Scientist: The target is a predicted bacterial transcriptional regulator, possibly one domain of it: MNDVTFNHYDSANYLKTEEDIAGYLEAVMEEAEDDPVCIARALGVVARARNMSQLARDVGMSRQGLDKALSGDSNPTLGTVLKVAHALGLRMVFVPQDAHAAK

The starting antibody Fv, numbered sequentially along each chain, is: VH: EVQLVESGGGLVQPGGSLRLSCAASGFKFSIFFMNWVRQAPGKGLEWVGEIIPKSGRYTTHYAESVKGRFTISRDDSKNSLYLQMNSLKTEDTAVYYCARVLPSDFSFSSKRDIYAPWGQGTTVTVSS VL: DIVMTQTPLSLSVTPGQPASISCKSSQSLLDSYGKNQLNWVLQKPGQSPQRLIYEASKRLSGVPDRFSGSGSGTDFTLKISRVEAEDVGVYYCMQLYDLLTFGQGTKLEIK

A model of the two together, with the target as the first chain:
Amino acid sequence: MNDVTFNHYDSANYLKTEEDIAGYLEAVMEEAEDDPVCIARALGVVARARNMSQLARDVGMSRQGLDKALSGDSNPTLGTVLKVAHALGLRMVFVPQDAHAAK
Amino acid sequence: EVQLVESGGGLVQPGGSLRLSCAASGFKFSIFFMNWVRQAPGKGLEWVGEIIPKSGRYTTHYAESVKGRFTISRDDSKNSLYLQMNSLKTEDTAVYYCARVLPSDFSFSSKRDIYAPWGQGTTVTVSS
Amino acid sequence: DIVMTQTPLSLSVTPGQPASISCKSSQSLLDSYGKNQLNWVLQKPGQSPQRLIYEASKRLSGVPDRFSGSGSGTDFTLKISRVEAEDVGVYYCMQLYDLLTFGQGTKLEIK
């Protein structure tokens, strides 16, 4: 099947640089912090903006399998999420929440 | 509560200029595609233009009828959207609304409100 | 640009009777997430527009269940099962697949 056509309002259309990706992921985490699958779906949006086929090769998955794993409709393993993040040039870190700032 | 409040409208002669503002509150302004939509007296809704979020480098798009005359900008730190209107024509007479569009990939987490994404509008009258 | 065509442009309905409005787009509004990017908007007399339906069929909070949307791809329908006096106004379909465009509007009146 040929390339998927993104609608105008799909964020994947606009993620050109590392700065774009970082800003997008920050915005997703701020908006959807309590959504249990938000990381996988956000990585899927980033993957579509870059090159889904190349990413699938880099992490050892079929393109269709990777697309499903990052769709937000399934629950990928932590291993899959980490491999995808690394292949996208991202490093996952834990940052303490500032209880005073959060209130 | 989500609010969009337009201001800056008024009476202006053809060839004049006006700057409209839209103050936003109650939502994460920086993630939204922000739009201007207008309604001429007795007419339907007409899209004027948009400005894309920071992730899209604040790129703007305009309806052909206003291209080259109108400029849209935003200030995410002030939750504000602007429309600079130059070389105004009588056909630009309308109520101007600001409107928000959530990226389609955010639909799983967004709140819905029956009165978002529209404010009350601000009226621009261009006449001699 | 995506052209949105509404029919009818005017509708006069006896209170308590159903109403139906059609909207056709010049190209498919089905996005890569499987969602139809079509909204229905109501502008009551003297008021700003307000959204009723998003993604073709989903009601916003506070919208009565007598309003229902259906359709996919290029053909969409808004139905009101029992029209009430407060439903008068102009109904617009609005697409969010590409740069926003609107149907011409359907004026709903009570007769």

Colleague: All structures and binding changes here are computed predictions, not observations.

Scientist: What do heavy-chain F33I and light-chain Y33K do to the strength of the complex?

Colleague: They are predicted to weaken it greatly. Heavy-chain F33 rests against target Y9 and Y14, while light-chain Y33 contacts target R41 and hydrogen-bonds to D10 and R48. The variant has no reliable bound structure. Losing the rings, or putting lysine near arginines, could be responsible.

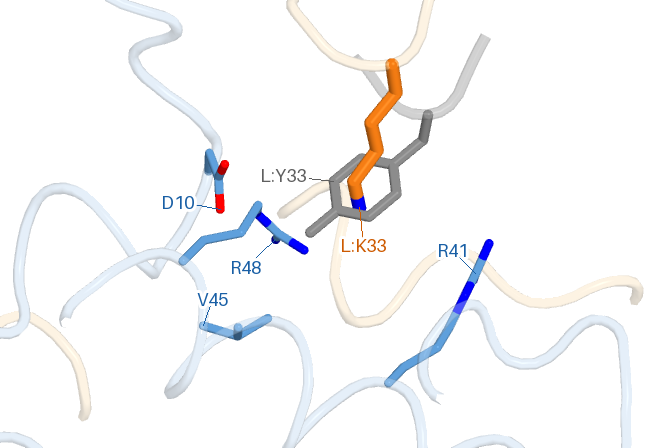
Light-chain Y33K is shown with the old side chain gray, the new one orange, and target D10, R41, V45 and R48 blue. Here and below, any dashes link polar atoms that lie close in one sampled model; the text counts only contacts that most of the models share.

Scientist: Will the target be bound less tightly after heavy-chain I31K and light-chain Y97L?

Colleague: No, predicted binding is about equal, so the baseline stays. The lysine keeps contact with target A27 and trades E31 for G23. The leucine preserves packing against target N7 and a backbone hydrogen bond with H8, suggesting that neither requires a ring.

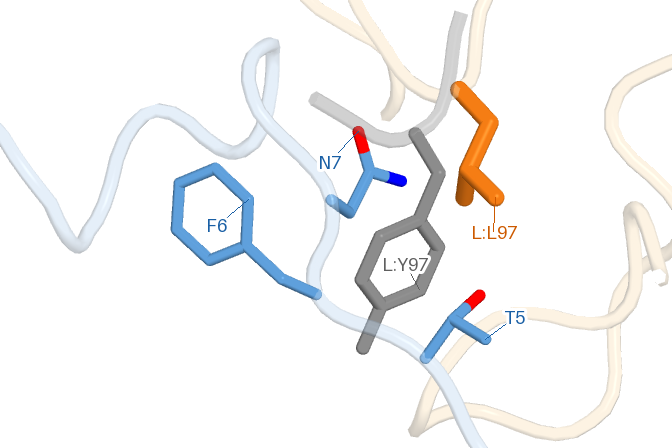
Light-chain Y97L is shown with target T5, F6 and N7.

Scientist: Predict the consequence of heavy-chain R57G and F108V for target engagement.

Colleague: Probably no change, and neither is kept. Glycine gives up a hydrogen bond to target T17 and a salt bridge with D20. Valine still touches target R41 but loses C38. A new salt bridge between light-chain K35 and target D73 may help compensate.

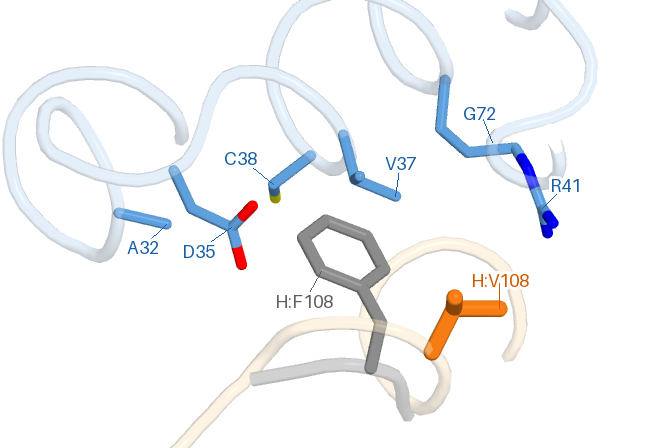
Heavy-chain F108V is shown with target residues including V37, C38 and R41.

Scientist: How do heavy-chain K54T and light-chain D98S affect the strength of the complex?

Colleague: Nothing notable is predicted, so the baseline stands. Both original residues only graze the target. Threonine loses a faint contact with target D20, while serine gains a backbone hydrogen bond to target Y9.

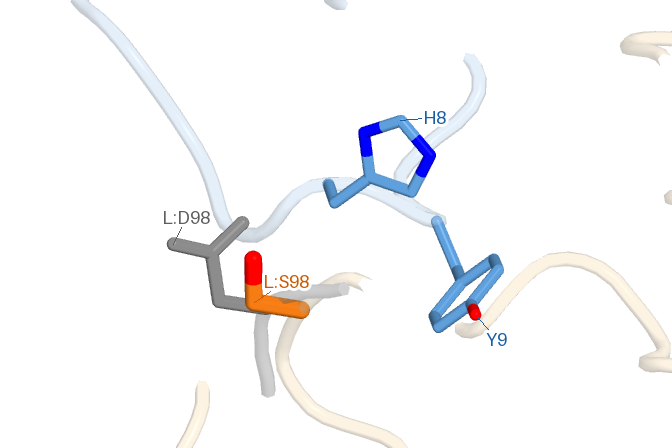
Light-chain D98S is shown with target H8 and Y9.

Scientist: Is the target held less tightly after heavy-chain P103W and light-chain D31N?

Colleague: Yes, far less tightly in the prediction. The proline brushes target Y9 and S11, and the aspartate lies against target N7. Bulky tryptophan might crowd the interface or reshape the loop, but no dependable structure emerges to confirm that.

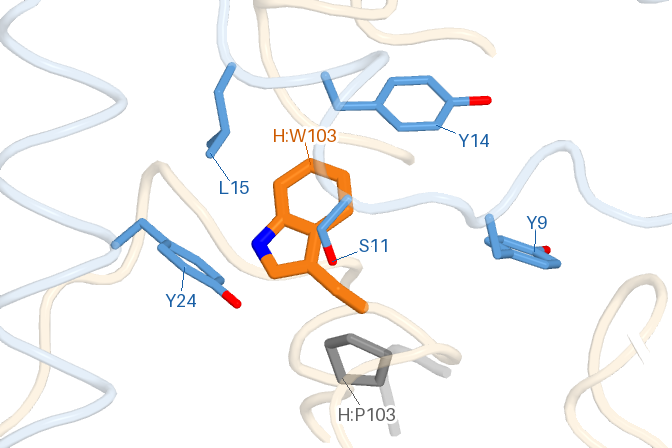
Heavy-chain P103W is shown with target Y9, S11, Y14, L15 and Y24.

Scientist: What should heavy-chain K28T and S107R mean for engagement?

Colleague: Probably stronger engagement, and both enter the baseline. In CDR-H1, threonine replaces a salt bridge to target E30 with packing against E30 and E31 and hydrogen bonds to E31. A short polar side chain may suit these glutamates. Heavy-chain residue 107 only skims target R41 before and after, though its contribution cannot be separated out.

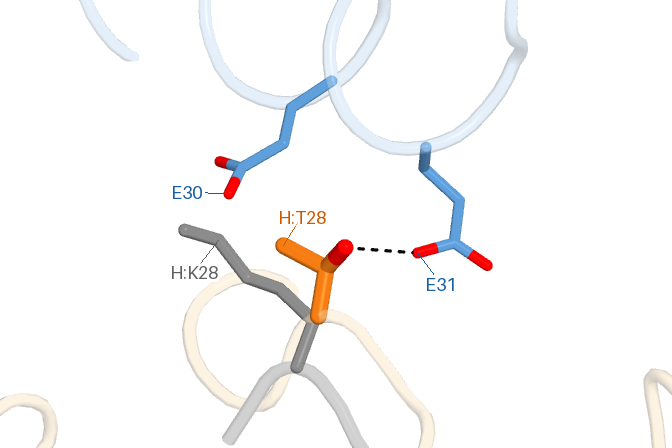
Heavy-chain K28T is shown with target E30 and E31.

Scientist: What do heavy-chain S55I and light-chain Y33F do to the complex?

Colleague: Its predicted strength roughly matches the new baseline, which stays. Isoleucine settles against target S11 and Y14, where serine made little contact. Phenylalanine loses the hydrogen bond to target R48 but still lies against R41 and R48, so the ring may matter more than the hydroxyl.

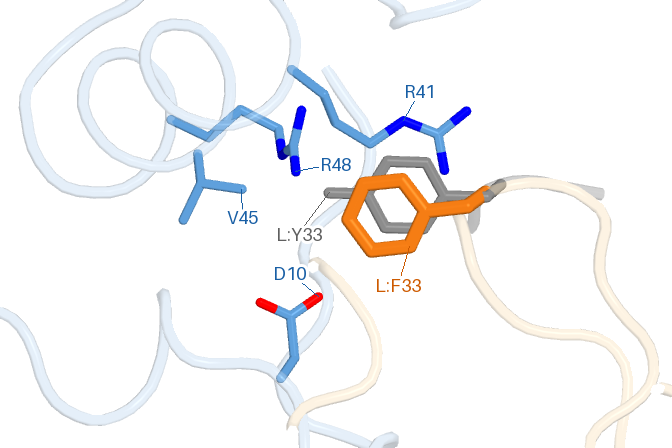
Light-chain Y33F is shown with target D10, R41, V45 and R48.

Scientist: Will binding be looser after heavy-chain I52F and S55K?

Colleague: Yes, it is expected to loosen. Phenylalanine keeps contact with target Y14 and adds H8, while lysine leans on Y14 more than serine did. Light-chain D98 loses a backbone hydrogen bond to target Y9. Two larger CDR-H2 side chains may shift the fit, but the contacts offer no clear explanation.

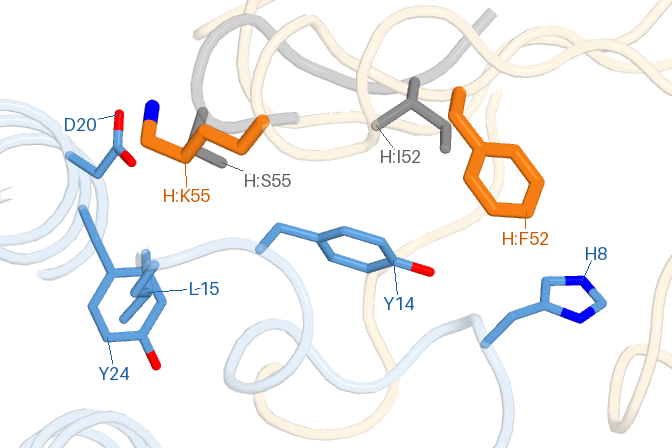
Heavy-chain S55K and I52F are shown with target H8, Y14, L15, D20 and Y24.

Scientist: Predict engagement after heavy-chain E50R and I52T.

Colleague: Probably much weaker. In the baseline, heavy-chain E50 hydrogen-bonds to target H8, and heavy-chain I52 rests on target Y14. The variant cannot be placed with confidence. Reversing the charge plausibly disrupts the histidine contact, and threonine offers the tyrosine less nonpolar surface.

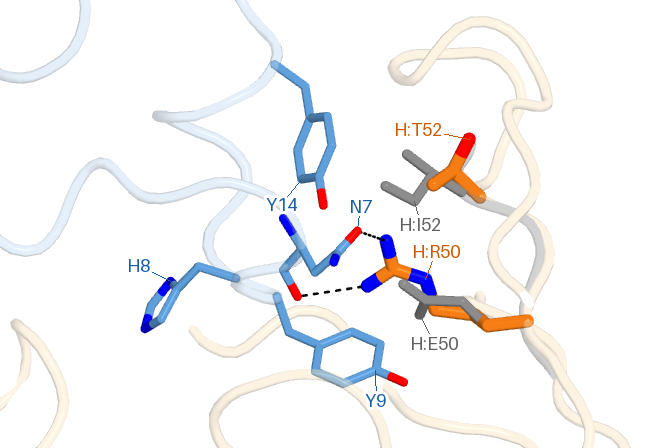
Heavy-chain E50R and I52T are shown with target N7, H8, Y9 and Y14.

Scientist: What happens to the strength of the complex with heavy-chain E50S and S104V?

Colleague: It is predicted to fall. Serine, probably too short, loses the glutamate's hold on target H8. Valine retains packing and a backbone hydrogen bond with target Y9 but, lacking a hydroxyl, loses the bond to the D10 backbone. Either loss could matter.

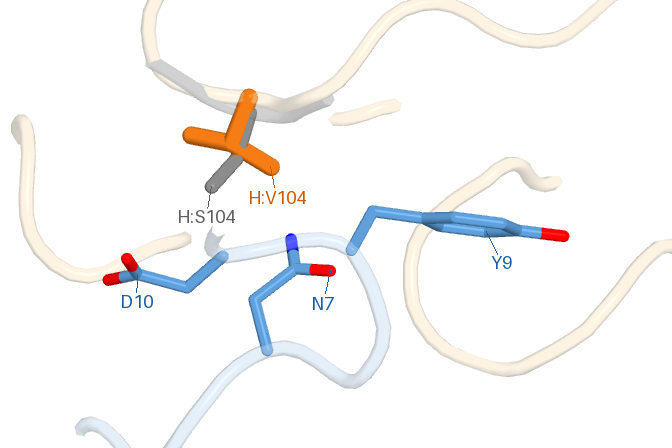
Heavy-chain S104V is shown with target N7, Y9 and D10.

Scientist: Will the target be bound less tightly after heavy-chain P103R and light-chain D31V?

Colleague: Yes, less tightly, as modelled. Both positions gain on their faint contacts: arginine hydrogen-bonds to target S11, and valine sits against target N7. However, heavy-chain S104 loses its packing and backbone hydrogen bond with target Y9. Proline may hold CDR-H3 in shape for that pairing, which would also fit the tryptophan variant, although both variants alter light-chain D31 too.

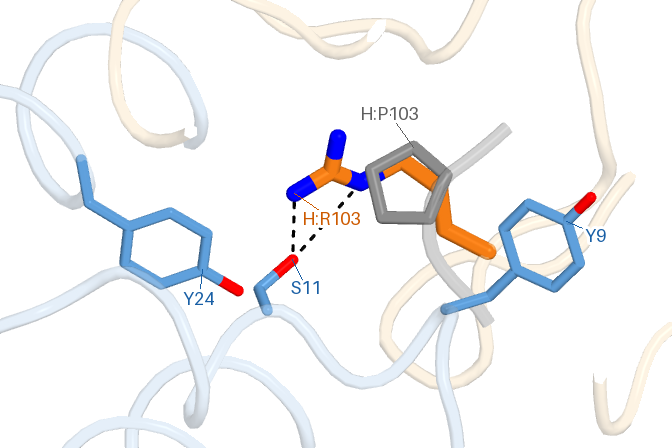
Heavy-chain P103R is shown with target Y9, S11 and Y24.

Scientist: What is the consequence of heavy-chain F27M and E50K for engagement?

Colleague: Probably far weaker engagement. Methionine loses only a marginal contact with target E31. Lysine abandons target H8 for Y9, and light-chain L99 loses H8 too. Every variant replacing heavy-chain E50 fares worse, especially with a positive charge, which implicates the glutamate even though each carries a second substitution.

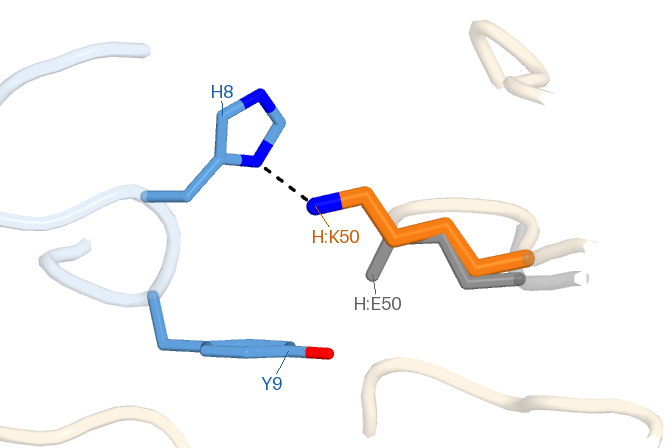
Heavy-chain E50K is shown with target H8 and Y9.

Scientist: What do light-chain Y97I and L99P do to the strength of the complex?

Colleague: Nothing notable in the prediction, so neither is adopted. Isoleucine makes less contact with target N7 than tyrosine did, while proline preserves leucine's contact with target H8. These CDR-L3 positions appear fairly tolerant.

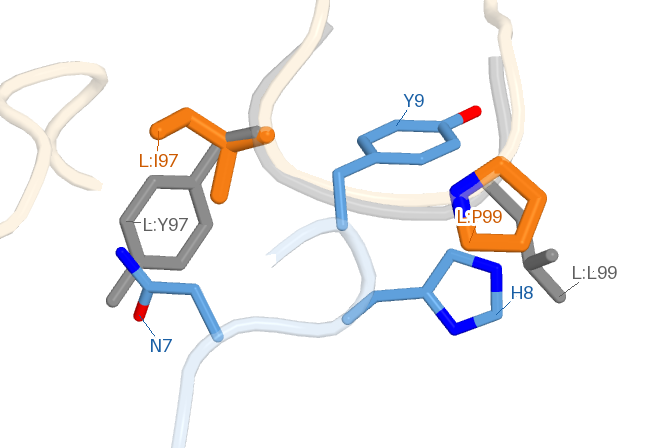
Light-chain Y97I and L99P are shown with target N7, H8 and Y9.

Scientist: Is the target held less tightly after heavy-chain S30R and light-chain S32R?

Colleague: No, it is predicted to be held more tightly, and both join the baseline. Neither serine made much contact. Heavy-chain R30 reaches target A27 and forms a salt bridge with E30. Light-chain R32 lies against target F6 and R48, despite sharing the latter's charge. Longer reach probably helps, but neither arginine can be credited alone.

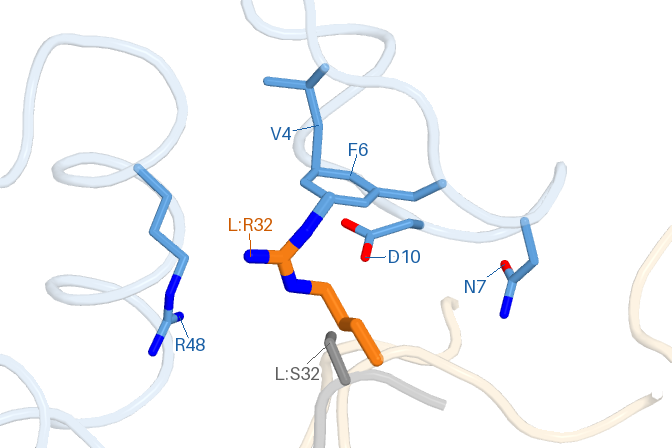
Light-chain S32R is shown with target V4, F6, N7, D10 and R48.

Scientist: Which design is best overall?

Colleague: The one carrying heavy-chain K28T, S30R and S107R with light-chain S32R. Its predicted binding is far better than the starting design's, with moderate confidence in the interface. Its sequence is: VH: EVQLVESGGGLVQPGGSLRLSCAASGFTFRIFFMNWVRQAPGKGLEWVGEIIPKSGRYTTHYAESVKGRFTISRDDSKNSLYLQMNSLKTEDTAVYYCARVLPSDFRFSSKRDIYAPWGQGTTVTVSS VL: DIVMTQTPLSLSVTPGQPASISCKSSQSLLDRYGKNQLNWVLQKPGQSPQRLIYEASKRLSGVPDRFSGSGSGTDFTLKISRVEAEDVGVYYCMQLYDLLTFGQGTKLEIK

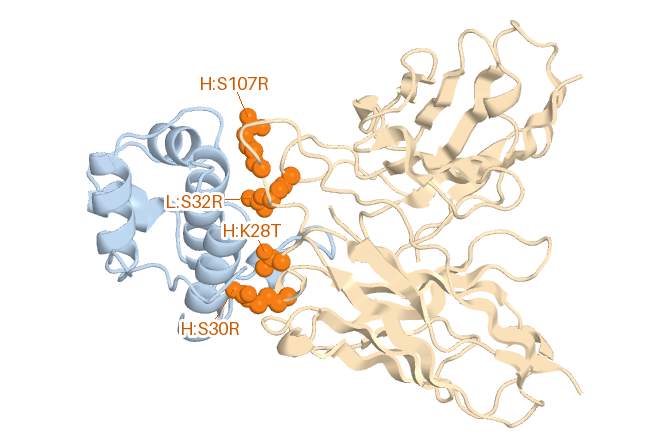
The final complex shows the target in pale blue, the binder in pale orange, and the side chains that differ from the start as orange spheres.

Scientist: What does this target want from a binder?

Colleague: The predictions favor preserving the contacts around target H8, Y9 and Y14. That means acidic heavy-chain E50, aromatic F33 and aliphatic I52, with heavy-chain P103 and S104 apparently supporting backbone pairing to target Y9. Light-chain position 33 seems to want an aromatic ring against target R41.

Around that core, they favor short, polar heavy-chain T28 and long, basic R30 by the target's E30 and E31, and light-chain R32 reaching target F6. In the final model, heavy-chain R107 also forms a salt bridge with target D73.

They argue against positive charge at heavy-chain position 50, bulky replacements for heavy-chain P103, enlarging heavy-chain positions 52 and 55 together, and removing both chains' position 33 rings. Because the substitutions come in pairs, each single-position preference remains an inference.